# Nanobody substitutions against a bacterial EcoEI R protein C-terminal domain-containing protein

The target was an EcoEI R protein C-terminal domain-containing protein from bacteria.

Target sequence: MPVRSNPARARARLEELLKGIAALRGSGPNPFDYDLWENRAREVLEAMYGPDSPEFARYAEAVLKRGRLPGVRGLEENMTLNIHGPWGILARLDRAETVLRQLLAELPSA

Starting nanobody, numbered sequentially rather than by an antibody scheme: QVQLQESGGGSVQAGGSLKLSCAASGRTEIIIVMGWFRQAPGQDREFVATIDWEGVADYADSVKGRFTISRDNAKNTGYLQMNSLKPEDTAVYYCAAMRLRRDNPYSSRRYWGQGTQVTVSS

Structure prediction before any mutation:
């Protein structure tokens, strides 16, 4: 079993993260509240699955992929937290929701 | 690292206007977002407005149409123009900034000012 906690606790944690996405969308997402949510989500998923797990890798690919600031010469790993665009907050939340719902569906039945 | 200093707060009658400023100093070269939050006594901090590097702004519903955020990247300064002020806008207003770390691309740093009081009397 890849999850490091019991299935009921794992389910509750994933559902909490999904509620956080809904709350961010409902209140109008901003980069500062998104960053707080993302840090929590990263900590939760890393603890549940481990940093080298395929589950964490799916989340990281959806949310942590690097972007480039427009007009700034720099490294590809610079991140942008614009609201819109393919690597904006709304797009990250959409991909994150997809991953989280997949992980929820993959949990063992009680 | 980054220091933020708010100014422009004060007291005003309902219907009045104020313009807040937030001067950033220190390592300011990659401030990707500037924003304003506010906190009334006994309440949680509330999002007010943000503006990204490209100048795209977003606002809380409660201030849309009355407040305008802007930034001057050359001066590393953000602004919040507040018009048609209401008693409900009374709060300490905090400037916020988010900066990318060059040495850790998965990490950002958030910075907060000390706050400036805005009081709107009826």
């Amino acid at each position: 079993m890849p999850v490091r906690s019991n299935p009921a606790r794992a389910r509750a944690r994933l559902e909490e993260l999904l509620k956080g996405i809904a709350a961010l969308r409902g209140s109008g997402p901003n980069p500062f509240d998104y960053d707080l949510w993302e840090n929590r989500a990263r900590e939760v998923l890393e603890a549940m699955y481990g940093p080298d797990s395929p589950e964490f890798a799916r989340y990281a690919e959806a949310v942590l992929k690097r972007g480039r600031l427009p007009g700034v010469r720099g490294l590809e790993e610079n991140m942008t937290l614009n609201i819109h665009g393919p690597w904006g907050i709304l797009a990250r939340l959409d991909r994150a929701e997809t991953v989280l719902r997949q992980l929820l569906a993959e949990l063992p039945s009680a | 690292q980054v220091q933020l200093q708010e100014s422009g707060g004060g007291s005003v009658q309902a219907g009045g206007s104020l313009k807040l400023s937030c001067a950033a100093s220190g390592r300011t070269e990659i401030i990707i977002v500037m924003g304003w939050f506010r906190q009334a006594p006994g309440q949680d901090r509330e999002f007010v407005a943000t503006i990204d590097w490209e100048g795209v702004a977003d606002y809380a519903d409660s201030v849309k149409g009355r407040f305008t955020i802007s930034r001057d990247n050359a001066k590393n300064t953000g602004y919040l123009q507040m018009n048609s002020l209401k008693p409900e806008d009374t709060a300490v207003y905090y400037c916020a900034a988010m900066r990318l770390r060059r040495d850790n691309p998965y990490s950002s740093r958030r910075y907060w000012g000390q706050g400036t009081q805005v009081t709107v009397s009826s």

All structures and binding changes here came from computed predictions of each variant's interface, not from measurements.

## Variant 1: I32→T, M98→F, R110→Q

Under I32→T, M98→F and R110→Q, the interface was predicted to be weaker than the starting design's. In the starting nanobody, I32 in CDR1 lay against target L69 and L81, and M98 in CDR3 against target P31, F32, D35 and L81. R110, also in CDR3, rested on target F32 and L36 and formed a salt bridge with target D35.

The variant could not be placed reliably, so its contacts were unknown. Neutral glutamine cannot keep a salt bridge, which may have contributed, but any of the substitutions could have been responsible. None was kept.

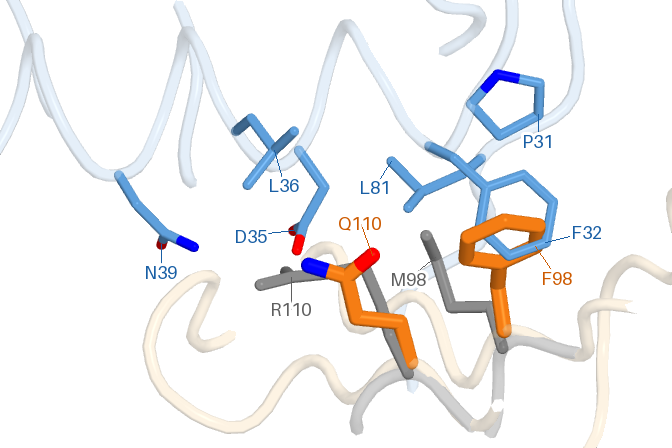
R110→Q and M98→F laid onto the earlier design's pose, with old side chains gray, new ones orange, and target P31, F32, D35, L36, N39 and L81 blue. These views use one predicted model apiece and draw its polar contacts as dashes; the description keeps to bonds found in a majority of the models.

## Variant 2: D58→E, M98→F

Computed against the starting design, D58→E with M98→F came out negative for binding. D58 in CDR2 had only grazed target P29 and I83, whereas M98 sat well within the interface. Again no dependable arrangement emerged, and the starting design stayed. Both phenylalanine variants fared poorly, suggesting that a rigid ring fitted badly where flexible methionine had been, though M98→F was never tried alone.

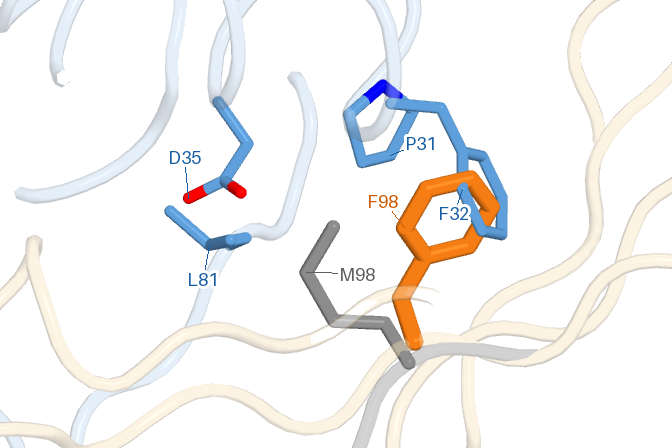
M98→F laid onto the earlier design's pose, beside target P31, F32, D35 and L81.

## Variant 3: M98→N, P105→L

Predicted binding worsened with M98→N and P105→L, and both were dropped. P105 in CDR3 had leaned on target R66, and the model gave no trustworthy position for either new residue. Asparagine would bring a short polar amide to the largely nonpolar patch of target P31, F32 and L81, while losing proline could loosen the loop. Either might explain the result.

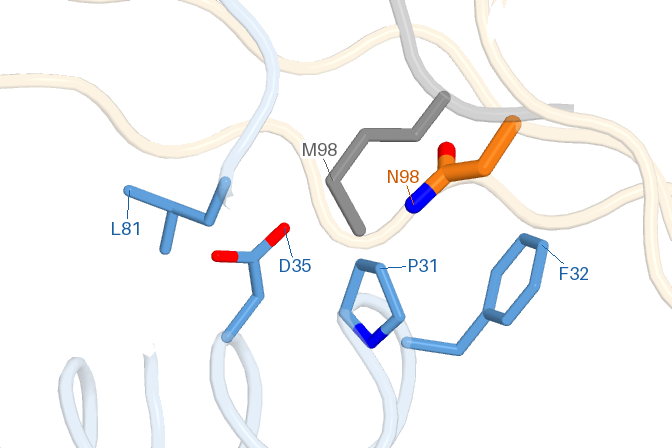
M98→N with target P31, F32, D35 and L81.

## Variant 4: M98→I

After M98→I alone, modelled binding was better than that of the starting design, making this the best design so far. The nanobody moved on the target, and I98 kept the contacts with target P31, F32 and D35 while giving up L81.

The contacts alone did not explain the gain. Isoleucine is hydrophobic like methionine but shorter, branched and less flexible, so it may have fitted more snugly against the target's proline and phenylalanine rings.

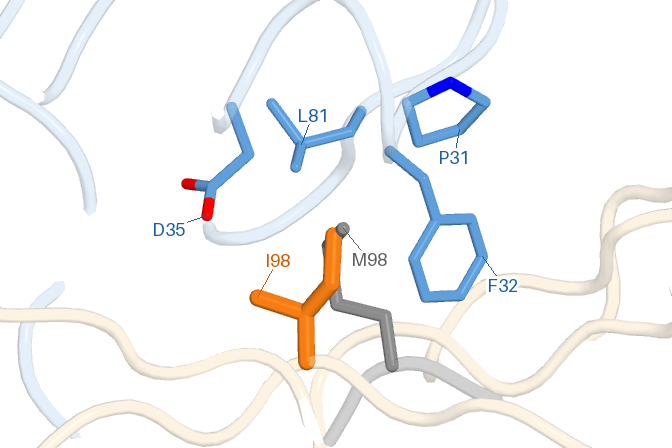
M98→I with target P31, F32, D35 and L81.

## Variant 5: I30→R, D58→N, S107→I

Under I30→R, D58→N and S107→I, the predicted interface became stronger, and all three were carried forward. In CDR1, I30 had rested on target P70, whereas R30 just brushed target M79. Binder W53 likewise moved from target P70 to M79. Binder position 58 lay against target I83 both before and after, and I107 in CDR3 made glancing contact with target R42 where serine had had no lasting partner.

These modest changes pointed to no clear cause. Removing a negative charge beside the target's hydrophobic I83 was one plausible contribution.

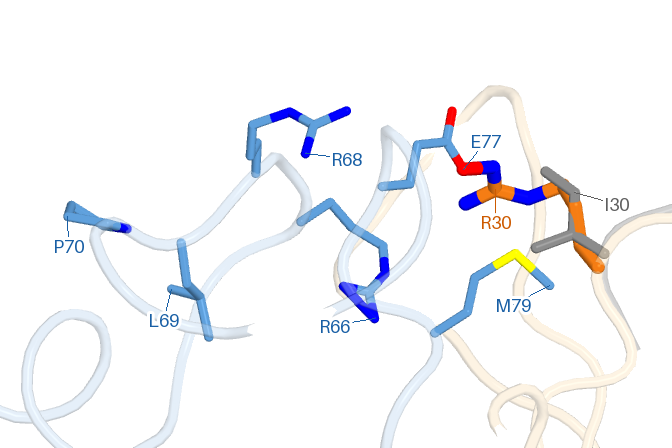
I30→R with target R66, R68, L69, P70, E77 and M79.

## Variant 6: I107→G, S108→Y

Compared with the best design so far, the computed outcome of I107→G and S108→Y was positive for binding, and the pair was kept. S108 in CDR3 had hydrogen-bonded to target D35 and N39. Y108 instead lay across target D35, M79 and L81, while G107 gave up the faint contact with target R42.

The nanobody also repositioned. Its I32 moved from target M79 to T80, and its D52 met target N82 and hydrogen-bonded to the I83 backbone. Binder V33 and W53 lost target L81 and M79, respectively. Tyrosine's ring probably suited the target's methionine and leucine, and glycine may have let the loop accommodate it, but their effects were not separated.

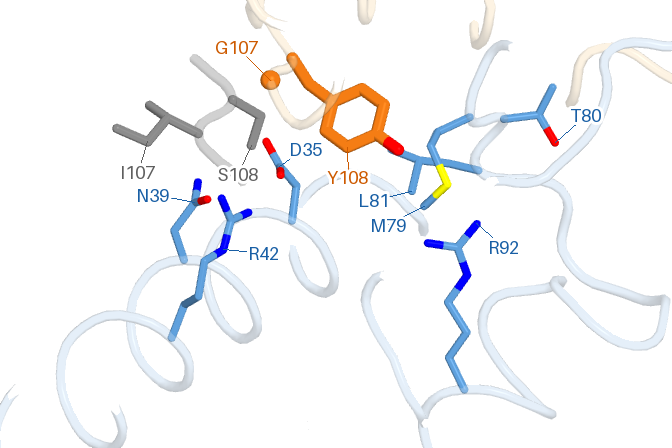
S108→Y and I107→G with target D35, N39, R42, M79, T80 and L81.

## Variant 7: N58→H, A96→Y, A97→V

With N58→H, A96→Y and A97→V, predicted binding worsened sharply, and the set was discarded. By this stage binder N58 had a hydrogen bond to the target P29 backbone as well as its I83 contact. In CDR3, A96 sat against target F32, and A97 skimmed it.

The variant docked in a different way, with Y96 on target M79 and no persistent contact from H58 or V97. A tyrosine may have been too large for alanine's place beside target F32, although losing the asparagine's hydrogen bond could also have mattered.

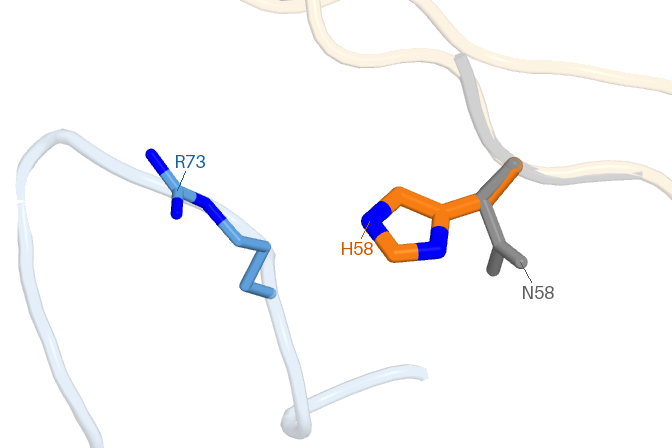
N58→H with the old binder laid onto the new pose, showing target R73.

## Variant 8: Y59→W, I98→L, Y108→E

After Y59→W, I98→L and Y108→E, binding was expected to be far worse than that of the best design so far, so none was retained. Position 59 in CDR2 had no stable target contact in either form. L98 touched target F32 and D35, whereas I98 had by now covered P31, F32 and L81. E108 held none of tyrosine's contacts, perhaps because a carboxylate suited neither the target's acidic D35 nor its nonpolar M79 and L81.

In the displaced complex, binder Y106 reached target R42 and E46, and binder R109 formed a salt bridge with target D35. However, binder I32 lost target T80, and binder D52 lost target N82 and I83. Gaining a salt bridge did not guarantee a better prediction.

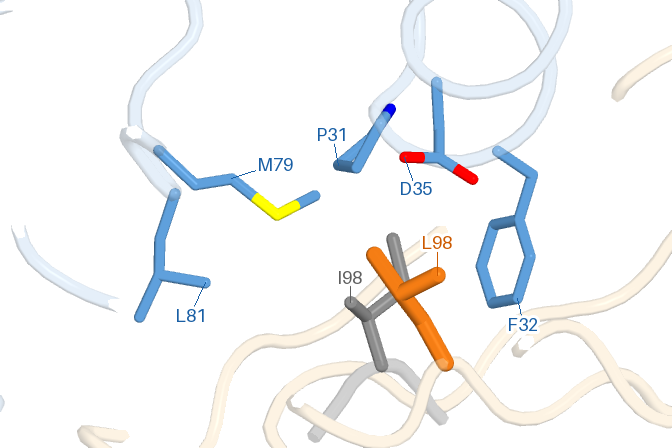
I98→L with target P31, F32, D35, M79 and L81.

## Variant 9: I32→R, Y106→N, Y108→Q

Under I32→R, Y106→N and Y108→Q, the modelled interface became weaker, leaving the best design so far unchanged. Binder R32 kept target L81 but not T80, and N106 in CDR3 lost tyrosine's contact with target R66. Q108 stayed on target L81 and traded D35 and M79 for hydrogen bonds to T80 and the E77 backbone.

As the nanobody resettled, its V33 gained target L81 and its W112 gained target F32, but its T50 left target P31 and its D52 left target N82 and I83. The new contacts apparently did not repay the losses.

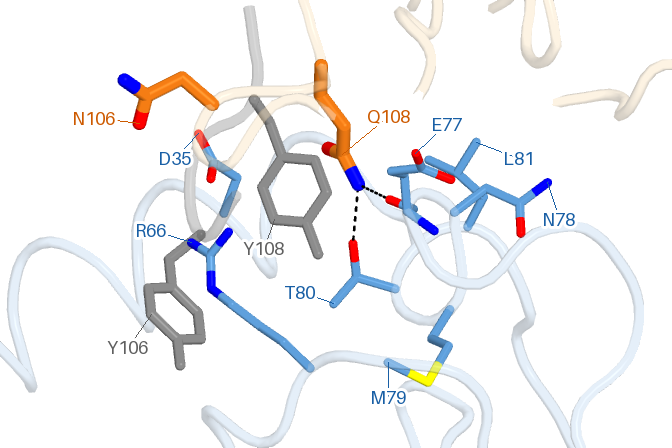
Y108→Q and Y106→N with target D35, R66, E77, M79, T80 and L81.

## Variant 10: Y59→Q, A96→T, L100→N

Computed against the best design so far, Y59→Q, A96→T and L100→N were strongly negative for binding and were dropped. Binder A96 had sat on target F32 and L100 in CDR3 on target N78, while Y59 had no regular partner. No reliable complex was available to inspect. Crowding at position 96 would fit both this result and the A96→Y variant, but neither isolated it.

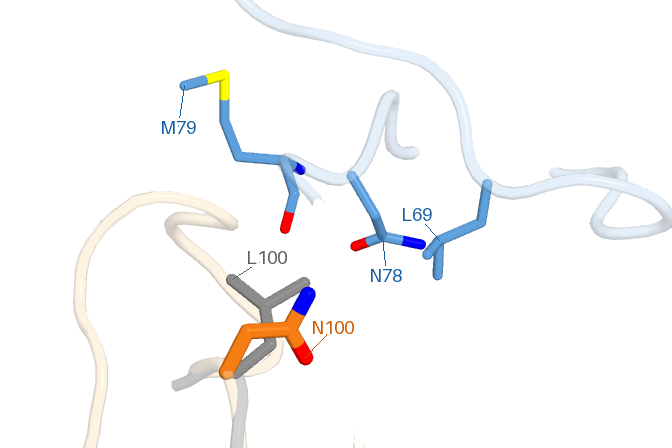
L100→N laid onto the earlier design's pose, beside target L69, N78 and M79.

## Variant 11: I98→L, Y106→H, Y108→F

Binding with I98→L, Y106→H and Y108→F was predicted to worsen, and they were not kept. Each fairly conservative substitution trimmed the interface: L98 kept target P31 and F32 but lost L81, H106 scarcely reached target R66, and F108 kept target D35 and L81 but lost M79.

Binder I32 also let go of target T80, and binder D52 of target N82 and I83. Exact shape, including isoleucine's branching and tyrosine's hydroxyl, may have mattered beyond simple hydrophobicity.

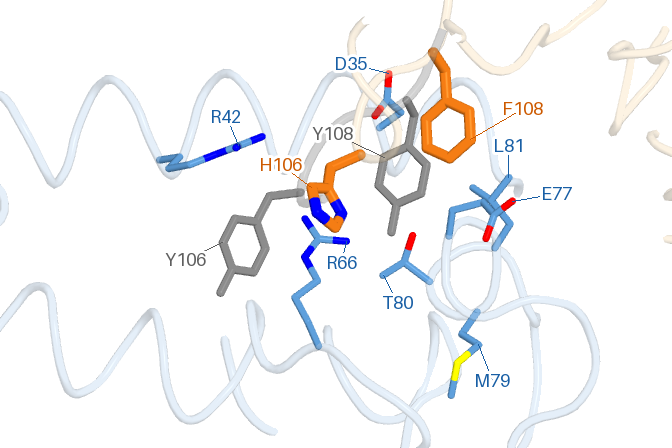
Y106→H and Y108→F with target D35, R42, R66, M79 and L81.

## Variant 12: N104→R

After N104→R, predicted binding was on par with that of the best design so far, which stayed in place. N104 in CDR3 had made no consistent target contact. Arginine put a positive charge near target R42, but any repulsion seemed too small to matter, possibly because such long side chains can turn away from each other.

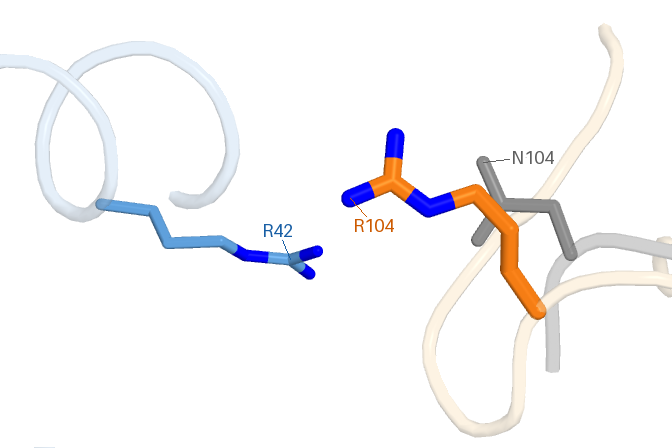
N104→R with target R42.

## Variant 13: E54→K, A97→Q

Under E54→K and A97→Q, the interface was predicted to become much weaker, and neither was adopted. E54 in CDR2 had rested against target N82, and A97 lay at the edge of target F32. The variant's placement was too uncertain to show a cause. Charge reversal in CDR2 and extra bulk at the base of CDR3 were both possible explanations.

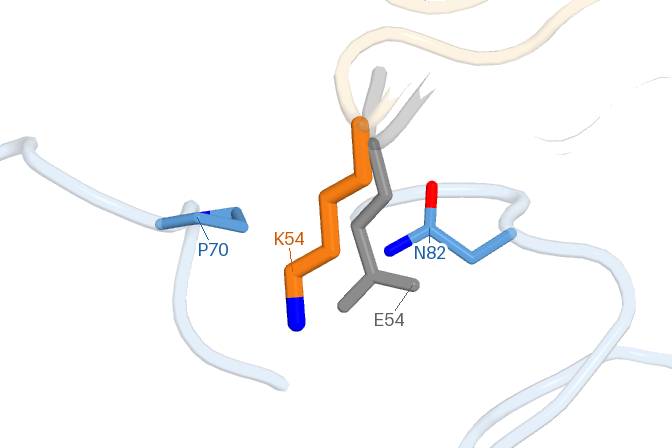
E54→K laid onto the earlier design's pose, with target P70 and N82.

## Variant 14: G35→N, R102→S, Y108→I

Relative to the best design so far, G35→N, R102→S and Y108→I gave a strongly negative computed outcome for binding and were set aside. Binder G35 in CDR1 had lightly touched target F32, R102 in CDR3 had no sustained contact, and Y108 had covered target D35, M79 and L81.

The model settled on no convincing complex. Asparagine may have filled space that glycine left for target F32, or isoleucine may have lacked tyrosine's reach.

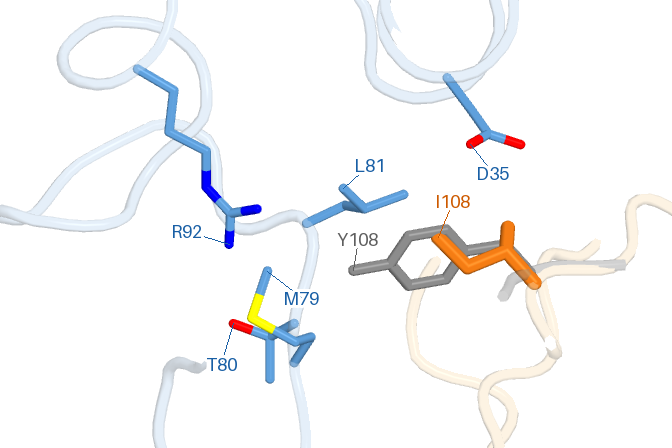
Y108→I laid onto the earlier design's pose, with target D35, M79, T80, L81 and R92.

## Variant 15: V33→Q, D52→N, N104→R

Predicted binding improved with V33→Q, D52→N and N104→R, and this became the best design so far. V33 in CDR1 had lain against target P31 and F32. Q33 kept target P31 and added hydrogen bonds to the backbone of target T80 and L81. In CDR2, N52 hydrogen-bonded to target N82, replacing aspartate's packing there and its bond to the I83 backbone. Binder T50 lost target F32, and binder W53 and E54 lost their links to target N82.

R104 had no stable contact and had made little difference alone, so the gain probably came from one or both amides. Glutamine's length and polar tip plausibly let it engage target backbone in a way valine's side chain could not.

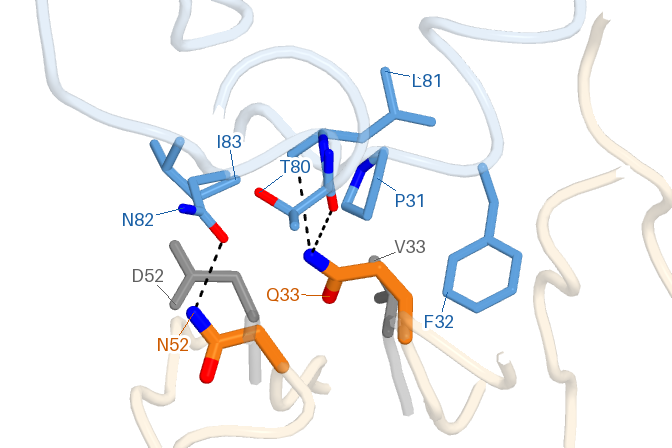
V33→Q and D52→N with target P31, F32, T80, L81, N82 and I83.

## Variant 16: I98→V, Y108→M, R110→K

After I98→V, Y108→M and R110→K, modelled binding was far worse than that of the best design so far, and the substitutions were rejected. Binder I98 had covered target P31, F32 and L81. Y108 had spanned target D35, M79 and L81, now with a hydrogen bond to the M79 backbone. R110 had still combined packing on target F32 and L36 with its D35 salt bridge.

The new contacts could not be assigned with confidence. Valine is smaller, methionine lacks the ring and hydroxyl, and lysine keeps the charge without arginine's flat guanidinium group, so several losses may have added up.

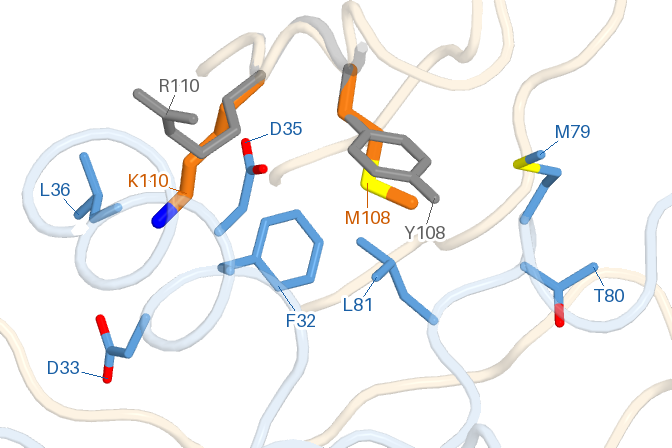
Y108→M and R110→K laid onto the earlier design's pose, with target F32, D35, L36, M79 and L81.

## The resulting design

Variant 15 was the overall best, with a confidently modelled interface and far better predicted binding than the start. It carried I30→R, V33→Q, D52→N, D58→N, M98→I, N104→R, S107→G and S108→Y.

Final sequence: QVQLQESGGGSVQAGGSLKLSCAASGRTERIIQMGWFRQAPGQDREFVATINWEGVANYADSVKGRFTISRDNAKNTGYLQMNSLKPEDTAVYYCAAIRLRRDRPYGYRRYWGQGTQVTVSS

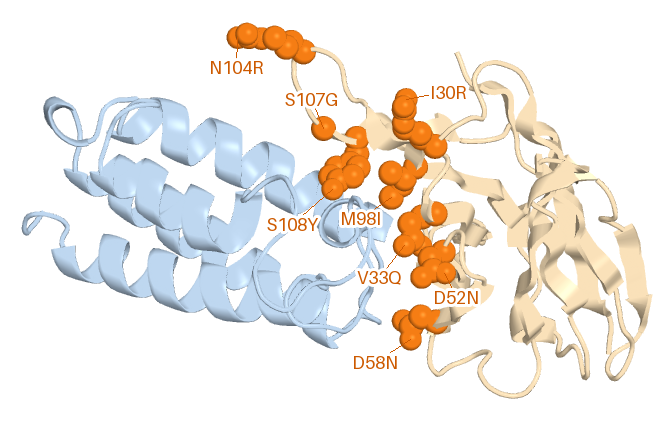
The whole final complex, with the target pale blue, the binder pale orange and side chains that differ from the start as orange spheres.

## What this target wanted from a binder

The predictions favored a close nonpolar fit around target P31 and F32, supplied by binder I98, a small A96 and framework F37. Isoleucine at 98 was the only gain shown by a lone substitution. Nearby, they favored binder R110 paired with target D35, Y108 across target D35, M79 and L81, and Y106 against target R66.

Around that core, the favored design used neutral amides for hydrogen bonds: Q33 to the target T80 and L81 backbone, N52 to target N82, and N58 to the target P29 backbone. Hydrophobic binder I32 and L100 covered the target stretch from M79 to L81.

The predictions disfavored variants that enlarged binder positions 35, 96 or 97, put phenylalanine, asparagine, leucine or valine at 98, or replaced I32, Y106, Y108 or R110, even with similar residues. Those substitutions always came in combinations, so each is a reason for caution rather than a proven cause.